The target is a bacterial protein containing a DUF4440 domain, and the binder is an antibody Fv made of a VH and a VL chain. The site lies mostly on the target's β-strands, with a few loop residues alongside, and it mixes charged side chains, many of them arginines, with hydrophobic ones.

Target sequence: MYGDQRTIEGVFQNFKTSYLYKDTIAYGRLLSPDFVFIYRNYDKGVDASWGRDQDMISTAGLFNASQALELVWNDIIVSSGDSSLMDISRGFNLTITFNPYDIIRLQGRVNVRIRRDSTDIWRIIRWRDESNY

Starting design: VH: DVQLQESGPSLVKPSQTLSLTCSVTGDSISNKEWSWIRKFPGNRLEYMGYVKYDDFYNYNPSLKSRISITRDTSKNQYYLDLNSVTTEDTATYYCANLSKGYWGQGTLVTVSA VL: DIVLTQSPATLSVTPGNSVSLSCRASQSVGNELHWYQQKSHESPRLLIKYTSTLASGIPSRFSGSGSGTDFTLSINSVETEDFGMYFCQQDLLSPFTFGGGTKLEIK

Co-folded model of the target and the binder:
């Protein structure tokens, strides 16, 4: 179920599994203290952001409000970096079941920046929304 | 070696559209961010915007509906169109891939009646 | 928009001396602050990426430090080839922005 967070694929697997089990502790281990979530304000044409604390609050809210979550990662679109810092663009499909009559299916794209620390643990330092619906 | 080369007119009249081409050799434009930056008289640099995979684009809102950045992957080129120019658009225009540090030589465009 | 304020505007230095150039951001840019050098009639040249990582081919006398809103480019033992303009640039939040520059000149 949970993968090895000393690997890049383990980060994505643990993200998926934390959503499946709605496990905020496991989800929080994926984020660095300096984590930033970046989204586009399409009305103003500028980026906005929130940090780790707000992201944990928002994610816990989603976990509490939903009956089921399923996140499926698509193939990596582009990756670049080195053994300690990687930028990865990847698509995903997210199914949110609030109740049997309220099911939302989203297709998204993200550019994540992940960093490996001195103990070889990879953590997400930046999540940039690249969904262009 | 990767090379970027700007081409287009050096003189444009006010109210016209400024159109530039960036030709890229030594790398494919398909999967990277390709930017336009301009330098005004007085050494002020302005990031204009970029285009990348699947024609995803991001423009400086100061240029709003005046700017369009597009690409043609079959020609390995990308383009700047800036509409309704004024004398305040006089600048040296650069194409660039900032993450790799690749820049063209720059082309001076003067907007004058 | 994130405003990058560079100081000093001009820095006069005798070759062989060391200097530091400042860049301050109006809000945090994390570590996504980059430094460029531009000499007269040339294109900008990437010196430092991600605050402190030396770009390929850049001499080790250049170094970068800082975080968040307060960043420094240091040049140990300035050489005559180092004179010109220096710009900081952030690419965390669009619109991406440049600082106003610091001119490094002889004397």
């Amino acid at each position: 179920m949970y993968g090895d967070q000393r690997t890049i694929e383990g980060v994505f697997q643990n993200f998926k599994t934390s959503y499946l089990y709605k496990d905020t502790i496991a989800y929080g281990r994926l984020l660095s203290p300096d984590f930033v979530f970046i989204y586009r304000n399409y009305d103003k044409g500028v980026d906005a952001s929130w940090g780790r604390d707000q992201d944990m609050i928002s994610t816990a809210g989603l976990f509490n409000a939903s009956q089921a979550l399923e996140l499926v990662w698509n193939d990596i679109i582009v990756s670049s970096g080195d053994s300690s810092l990687m930028d990865i663009s990847r698509g995903f499909n997210l199914t949110i079941t609030f109740n049997p009559y309220d099911i939302i299916r989203l297709q998204g794209r993200v550019n994540v920046r992940i960093r490996r620390d001195s103990t070889d643990i990879w953590r997400i330092i930046r999540w940039r929304d690249e969904s262009n619906y | 070696d990767v090379q970027l080369q700007e081409s287009g007119p050096s003189l444009v009249k006010p109210s016209q559209t400024l159109s530039l081409t960036c030709s890229v050799t030594g790398d494919s434009i398909s999967n990277k961010e390709w930017s336009w930056i301009r330098k005004f008289p007085g050494n002020r640099l302005e990031y204009m915007g970029y285009v990348k995979y699947d024609d995803f684009y991001n423009y400086n809102p100061s240029l709003k509906s005046r700017i369009s950045i597009t690409r043609d992957t079959s020609k390995n080129q990308y383009y700047l169109d800036l509409n309704s120019v004024t004398t305040e658009d006089t600048a040296t225009y650069y194409c660039a891939n900032l993450s790799k540090g690749y820049w063209g030589q720059g082309t001076l465009v003067t907007v004058s009646a | 928009d994130i405003v990058l304020t560079q100081s000093p505007a001009t820095l006069s230095v005798t070759p062989g001396n060391s200097v530091s150039l400042s860049c301050r951001a109006s809000q945090s840019v994390g570590n996504e602050l980059h430094w460029y050098q531009q000499k007269s009639h040339e294109s900008p040249r990437l010196l430092i990426k991600y605050t402190s990582t030396l770009a390929s081919g850049i001499p080790s006398r250049f170094s970068g430090s800082g975080s968040g809103t307060d960043f420094t480019l240091s040049i140990n033992s300035v050489e005559t080839e180092d004179f010109g303009m220096y710009f900081c640039q952030q690419d965390l939040l669009s619109p991406f922005t440049f600082g106003g520059g610091t001119k490094l000149e002889i004397k």

Residues are numbered sequentially along each chain, not by an antibody scheme. All structures and changes in binding described here come from computer prediction, and none was measured in the lab. Each round is compared with the parent sequence, the best design up to that point.

## Round 1: VL Leu92

Q: VL Leu92, in CDR-L3, rests against the target's Ile38 and makes a backbone hydrogen bond to Arg128. What does VL Leu92Ala do?

A: It is predicted to weaken binding greatly, and the variant cannot be placed on the target with confidence. Alanine can make the same backbone bond, so the likely cost is the lost bulk of the leucine side chain.

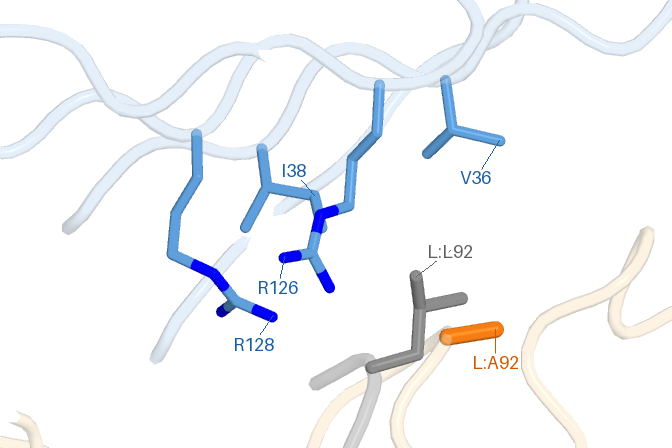
VL Leu92Ala near the target's Ile38, Arg126 and Arg128, with the old side chain gray, the new one orange and target residues blue. The close-ups each come from a single predicted structure, whose polar contacts are dashed; some don't hold up in repeat predictions, and the text doesn't count them.

## Round 2: VH Tyr53 and VL Ser94

Q: VH Tyr53, in CDR-H2, lies against the target's Ile77 and Ser89 and hydrogen-bonds to Glu130. VL Ser94, in CDR-L3, bonds to the target's Asp47 through both backbone and side chain. How does VH Tyr53His/VL Ser94Asn fare?

A: It is a far poorer predicted binder, with no reliable bound structure. Histidine may fall short of Glu130, and asparagine may crowd the close pairing with Asp47. Either mutation could be responsible.

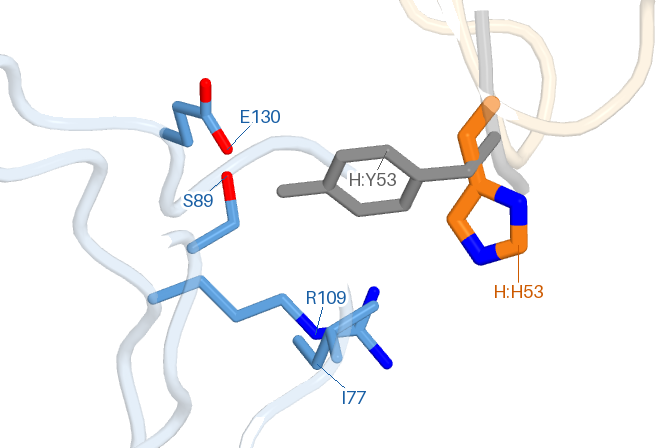
VH Tyr53His with the target's Ile77, Ser89, Arg109 and Glu130.

## Round 3: VL Glu32 and Leu93

Q: VL Glu32, in CDR-L1, forms salt bridges with the target's Arg113 and Arg126, while VL Leu93, in CDR-L3, touches the target's Ile38 and Asp47. What follows from VL Glu32Ser/Leu93Met?

A: The pair comes out far behind in the prediction, and its placement is uncertain. Serine cannot form salt bridges, which seems a bigger loss than trading leucine for another hydrophobic residue, though the effects are not separated.

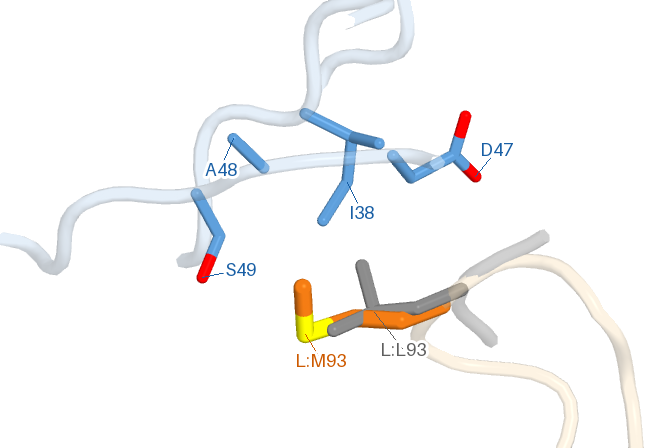
VL Leu93Met beside the target's Ile38, Asp47, Ala48 and Ser49.

## Round 4: VL Glu32 and Tyr50

Q: The target's Arg113 pairs with VL Glu32 and also meets VL Tyr50 of CDR-L2, which leans on it and hydrogen-bonds to it. What happens with VL Glu32Arg/Tyr50Glu?

A: This variant is predicted to bind much worse, and no dependable complex emerges. The new arginine would face the target's own arginines and probably be repelled. Glutamate at VL position 50 supplies a negative charge nearby, but gives up the aromatic ring.

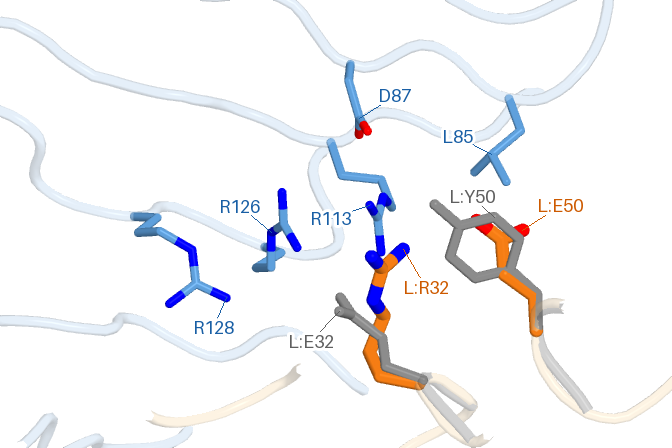
VL Glu32Arg/Tyr50Glu, laid onto the parent's pose, near the target's Leu85, Arg113 and Arg126.

## Round 5: VL Pro95

Q: VL Pro95, in CDR-L3, sits against the target's Val46. What is the effect of VL Pro95Gly?

A: The mutation is computed to be strongly unfavorable, leaving the binding mode unresolved. Glycine removes the ring that covers Val46 and makes the backbone much more flexible. That may also loosen the neighboring loop residues that meet the target's Asp47.

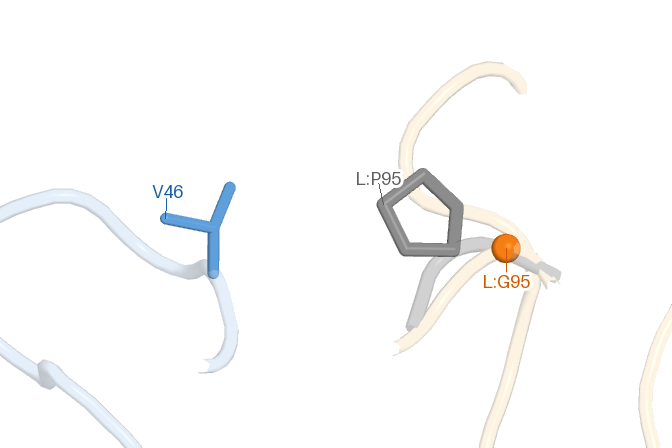
VL Pro95Gly next to the target's Val46.

## Round 6: VL Glu32 and Leu93

Q: VL Glu32 pairs with the target's Arg113 and Arg126, and VL Leu93 lies on its Ile38 and Asp47. How does VL Glu32Gln/Leu93Pro compare?

A: It is a much poorer predicted binder, without a trustworthy pose. Glutamine keeps the shape of glutamate but loses its charge. Proline removes a backbone NH and could bend CDR-L3, so the loss cannot be assigned to charge alone.

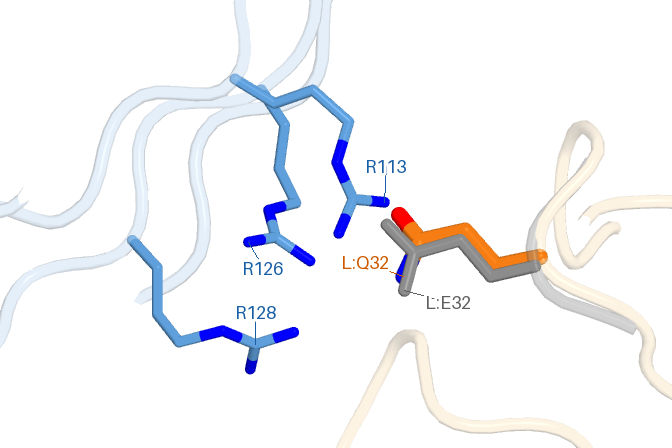
VL Glu32Gln, laid onto the parent's pose, with the target's Arg113, Arg126 and Arg128.

## Round 7: VH Tyr53 and VL Ser94

Q: VH Tyr53 contacts the target's Ile77, Ser89 and Glu130, and VL Ser94 bonds to its Asp47. What does VH Tyr53Trp/VL Ser94Leu bring?

A: Binding is predicted to weaken sharply, and the model finds no convincing fit. Both replacements are bulkier and lack a hydroxyl. Together with round 2, this suggests that at least one of these positions needs its particular size and hydrogen bonding.

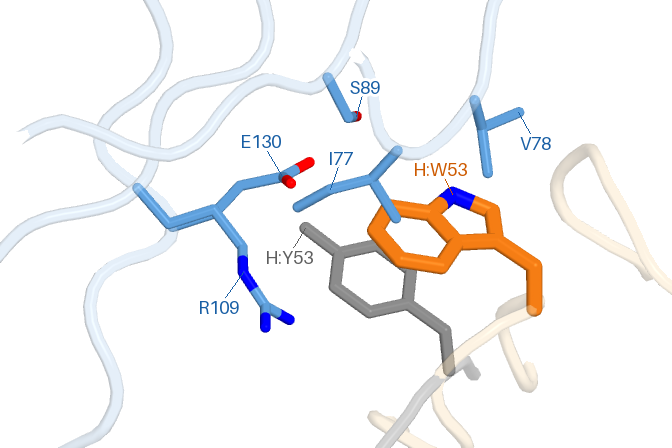
VH Tyr53Trp among the target's Ile77, Val78, Ser89, Arg109 and Glu130.

## Round 8: VH Asn31 and Tyr59

Q: VH Asn31, in CDR-H1, rests on the target's Val78, and VH Tyr59, in CDR-H2, only grazes its Gly45. What comes of VH Asn31Arg/Tyr59Lys?

A: The variant falls far behind in the prediction and has no well-defined position on the target. The modest original contacts do not readily explain so large a drop. Added positive charge may suit this arginine-rich surface poorly.

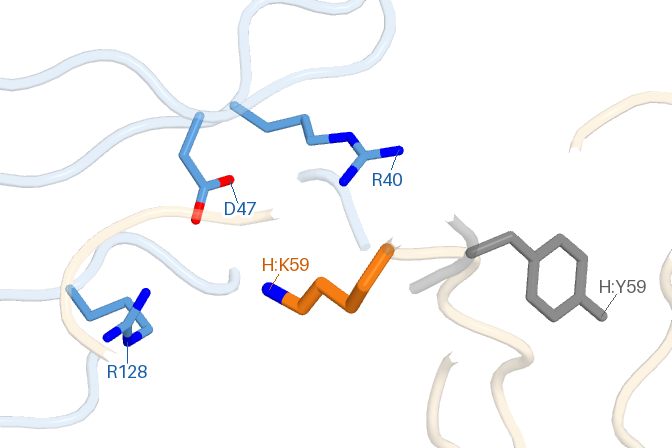
VH Tyr59Lys near the target's Arg40, Asp47 and Arg128.

## Round 9: VH Asp54

Q: VH Asp54, in CDR-H2, makes a salt bridge with the target's Arg109. How does VH Asp54Gly turn out?

A: It is predicted to bind far worse, with no credible docked arrangement. The lone mutation points to the value of this aspartate, probably through its salt bridge, although glycine could also unsettle the loop.

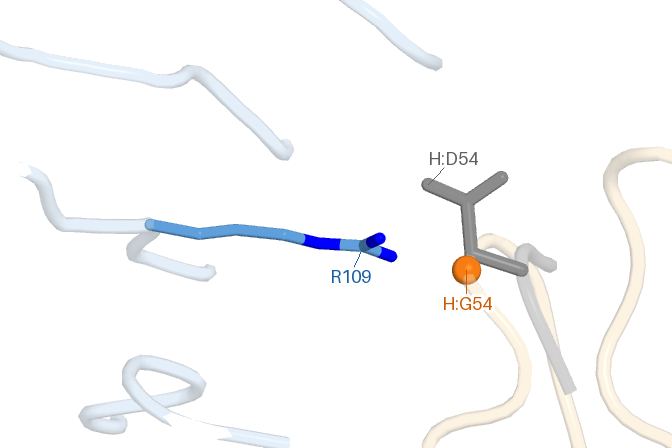
VH Asp54Gly opposite the target's Arg109.

## Round 10: VH Lys52

Q: VH Lys52, also in CDR-H2, forms a salt bridge with the target's Glu130. What does VH Lys52Tyr do?

A: It is computed to be unfavorable, though less severely than the preceding mutations, and the pose is again uncertain. A neutral, rigid ring is probably a poor substitute for a flexible amine that pairs with the glutamate.

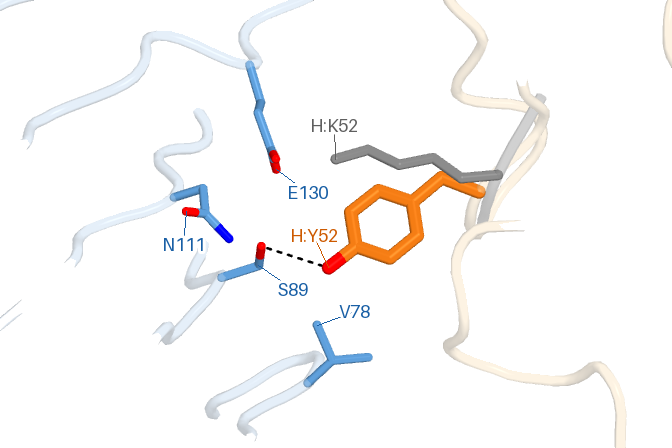
VH Lys52Tyr with the target's Val78, Ser89, Asn111 and Glu130.

## Round 11: VL Glu32

Q: VL Glu32 bridges to the target's Arg113 and Arg126. What is the result of VL Glu32Asp?

A: The variant is a better predicted binder and becomes the parent sequence. Aspartate keeps the salt bridges to the same arginines, so the contacts alone do not explain the gain. Its shorter side chain may hold the charge in place with less freedom of motion. Every variant that removed this charge fared poorly, though each carried another mutation too.

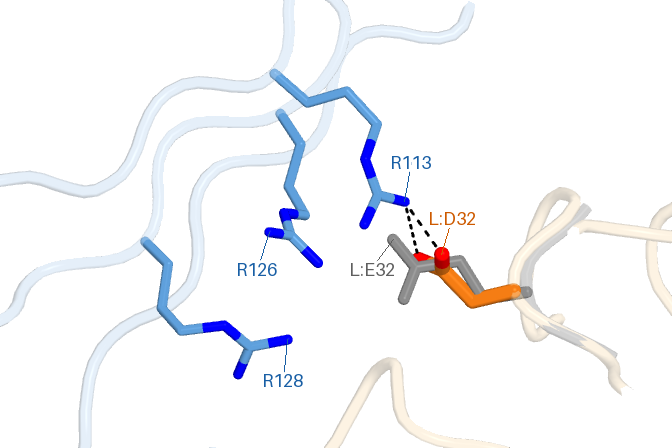
VL Glu32Asp facing the target's Arg113, Arg126 and Arg128.

## Round 12: VH Tyr53 and VL Tyr50

Q: In the new parent sequence, VH Tyr53 lies against the target's Ile77, Ser89 and Arg109 and hydrogen-bonds to Glu130. VL Tyr50 covers the target's Leu85 and Arg113. How does VH Tyr53His/VL Tyr50Gln perform?

A: It is predicted to weaken binding substantially, and no reliable complex is obtained. Each mutation replaces a broad ring with a smaller polar group, likely reducing the surface buried. Neither tyrosine is changed alone, so their shares are unknown.

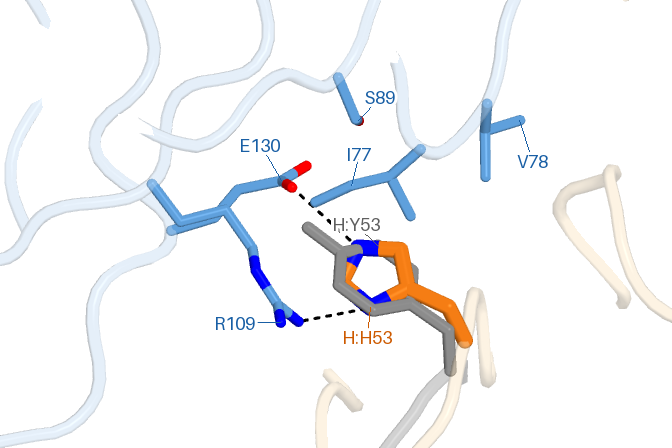
VH Tyr53His alongside the target's Ile77, Ser89, Arg109 and Glu130.

## Round 13: VL Gly30 and Asn31

Q: In CDR-L1, VL Gly30 has no lasting contact with the target, and VL Asn31 just brushes its Arg115. What happens with VL Gly30Val/Asn31Asp?

A: The pair comes out far ahead in the prediction and is carried forward, joining VL Glu32Asp in the parent sequence. VL Val30 now nestles against the target's Asp34 and Arg126, and VL Asp31 forms a salt bridge with Arg126. VL Leu92 also trades its contact with the target's Ile38 for one with Arg126.

Surrounding that arginine with hydrophobic surface and negative charge plausibly outweighs the repulsion between VL Asp31 and the target's nearby Asp34. Neither mutation can be credited separately.

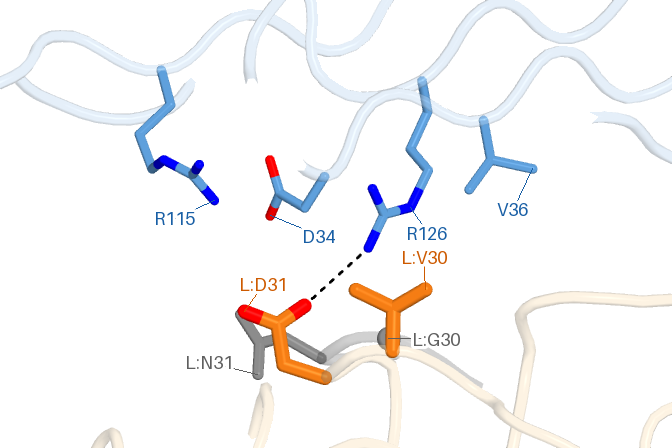
VL Gly30Val/Asn31Asp with the target's Asp34, Val36, Arg115 and Arg126.

## Round 14: VL Phe96

Q: VL Phe96, in CDR-L3, makes no consistent contact with the target. What does VL Phe96Tyr do?

A: Predicted binding is about the same, and the parent sequence stays. The tyrosine makes only glancing contact with the target's Arg128, apparently too little to matter.

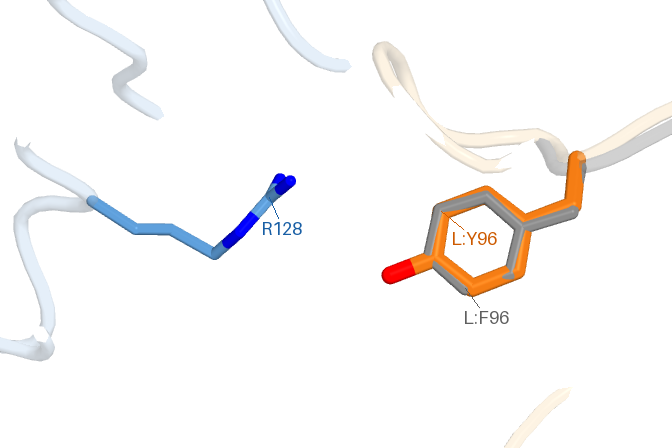
VL Phe96Tyr near the target's Arg128.

## Round 15: VH Phe56 and VL Phe96

Q: VH Phe56, in CDR-H2, rests on the target's Glu130, while VL Phe96 has no regular partner on the target. How does VH Phe56Tyr/VL Phe96Tyr compare?

A: It comes out level in the prediction and is not carried forward. VH Tyr56 keeps the contact with Glu130, and VL Tyr96 again skims Arg128. The rings seem to serve as before, with little gained from the hydroxyls.

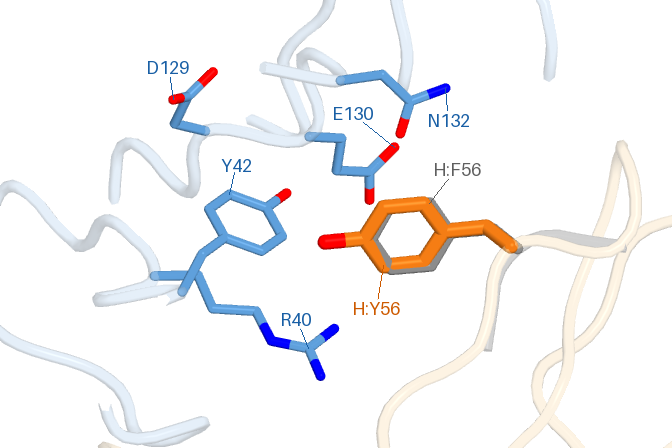
VH Phe56Tyr beside the target's Arg40, Tyr42, Glu130 and Asn132.

## The design and its target

The best design overall is the one from round 13, carrying VL Gly30Val/Asn31Asp/Glu32Asp. It is predicted to bind far better than the starting design, with a confidently modelled interface.

Final design: VH: DVQLQESGPSLVKPSQTLSLTCSVTGDSISNKEWSWIRKFPGNRLEYMGYVKYDDFYNYNPSLKSRISITRDTSKNQYYLDLNSVTTEDTATYYCANLSKGYWGQGTLVTVSA VL: DIVLTQSPATLSVTPGNSVSLSCRASQSVVDDLHWYQQKSHESPRLLIKYTSTLASGIPSRFSGSGSGTDFTLSINSVETEDFGMYFCQQDLLSPFTFGGGTKLEIK

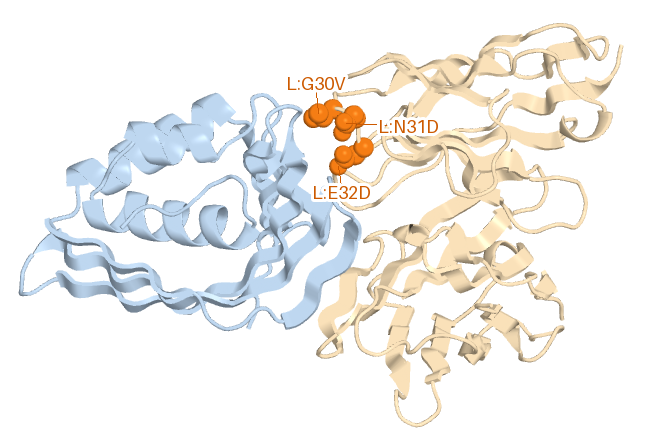
The final complex, with the target pale blue, the binder pale orange and the side chains that differ from the start as orange spheres.

The predictions favor acidic side chains facing the target's arginines: VL Asp32 at Arg113 and Arg126, VL Asp31 at Arg126, and VH Asp54 at Arg109. Aspartate is preferred to glutamate at VL position 32, and the gain from VL Asp31 comes together with a hydrophobic valine at VL position 30. Positive charge belongs at VH Lys52, opposite the target's Glu130.

Around these charges, the predictions favor keeping the bulk of VL Leu92 and the rigid VL Pro95 against the target's Val46. Evidence from paired mutations also supports keeping tyrosines at VH 53 and VL 50, leucine at VL 93, and the small VL Ser94 next to the target's Asp47. Phenylalanine and tyrosine appear interchangeable at VH 56 and VL 96.

The changes to avoid, by these predictions, are breaking salt bridges, adding positive charge near the target's arginines, and trimming or loosening the contact residues of CDR-L3.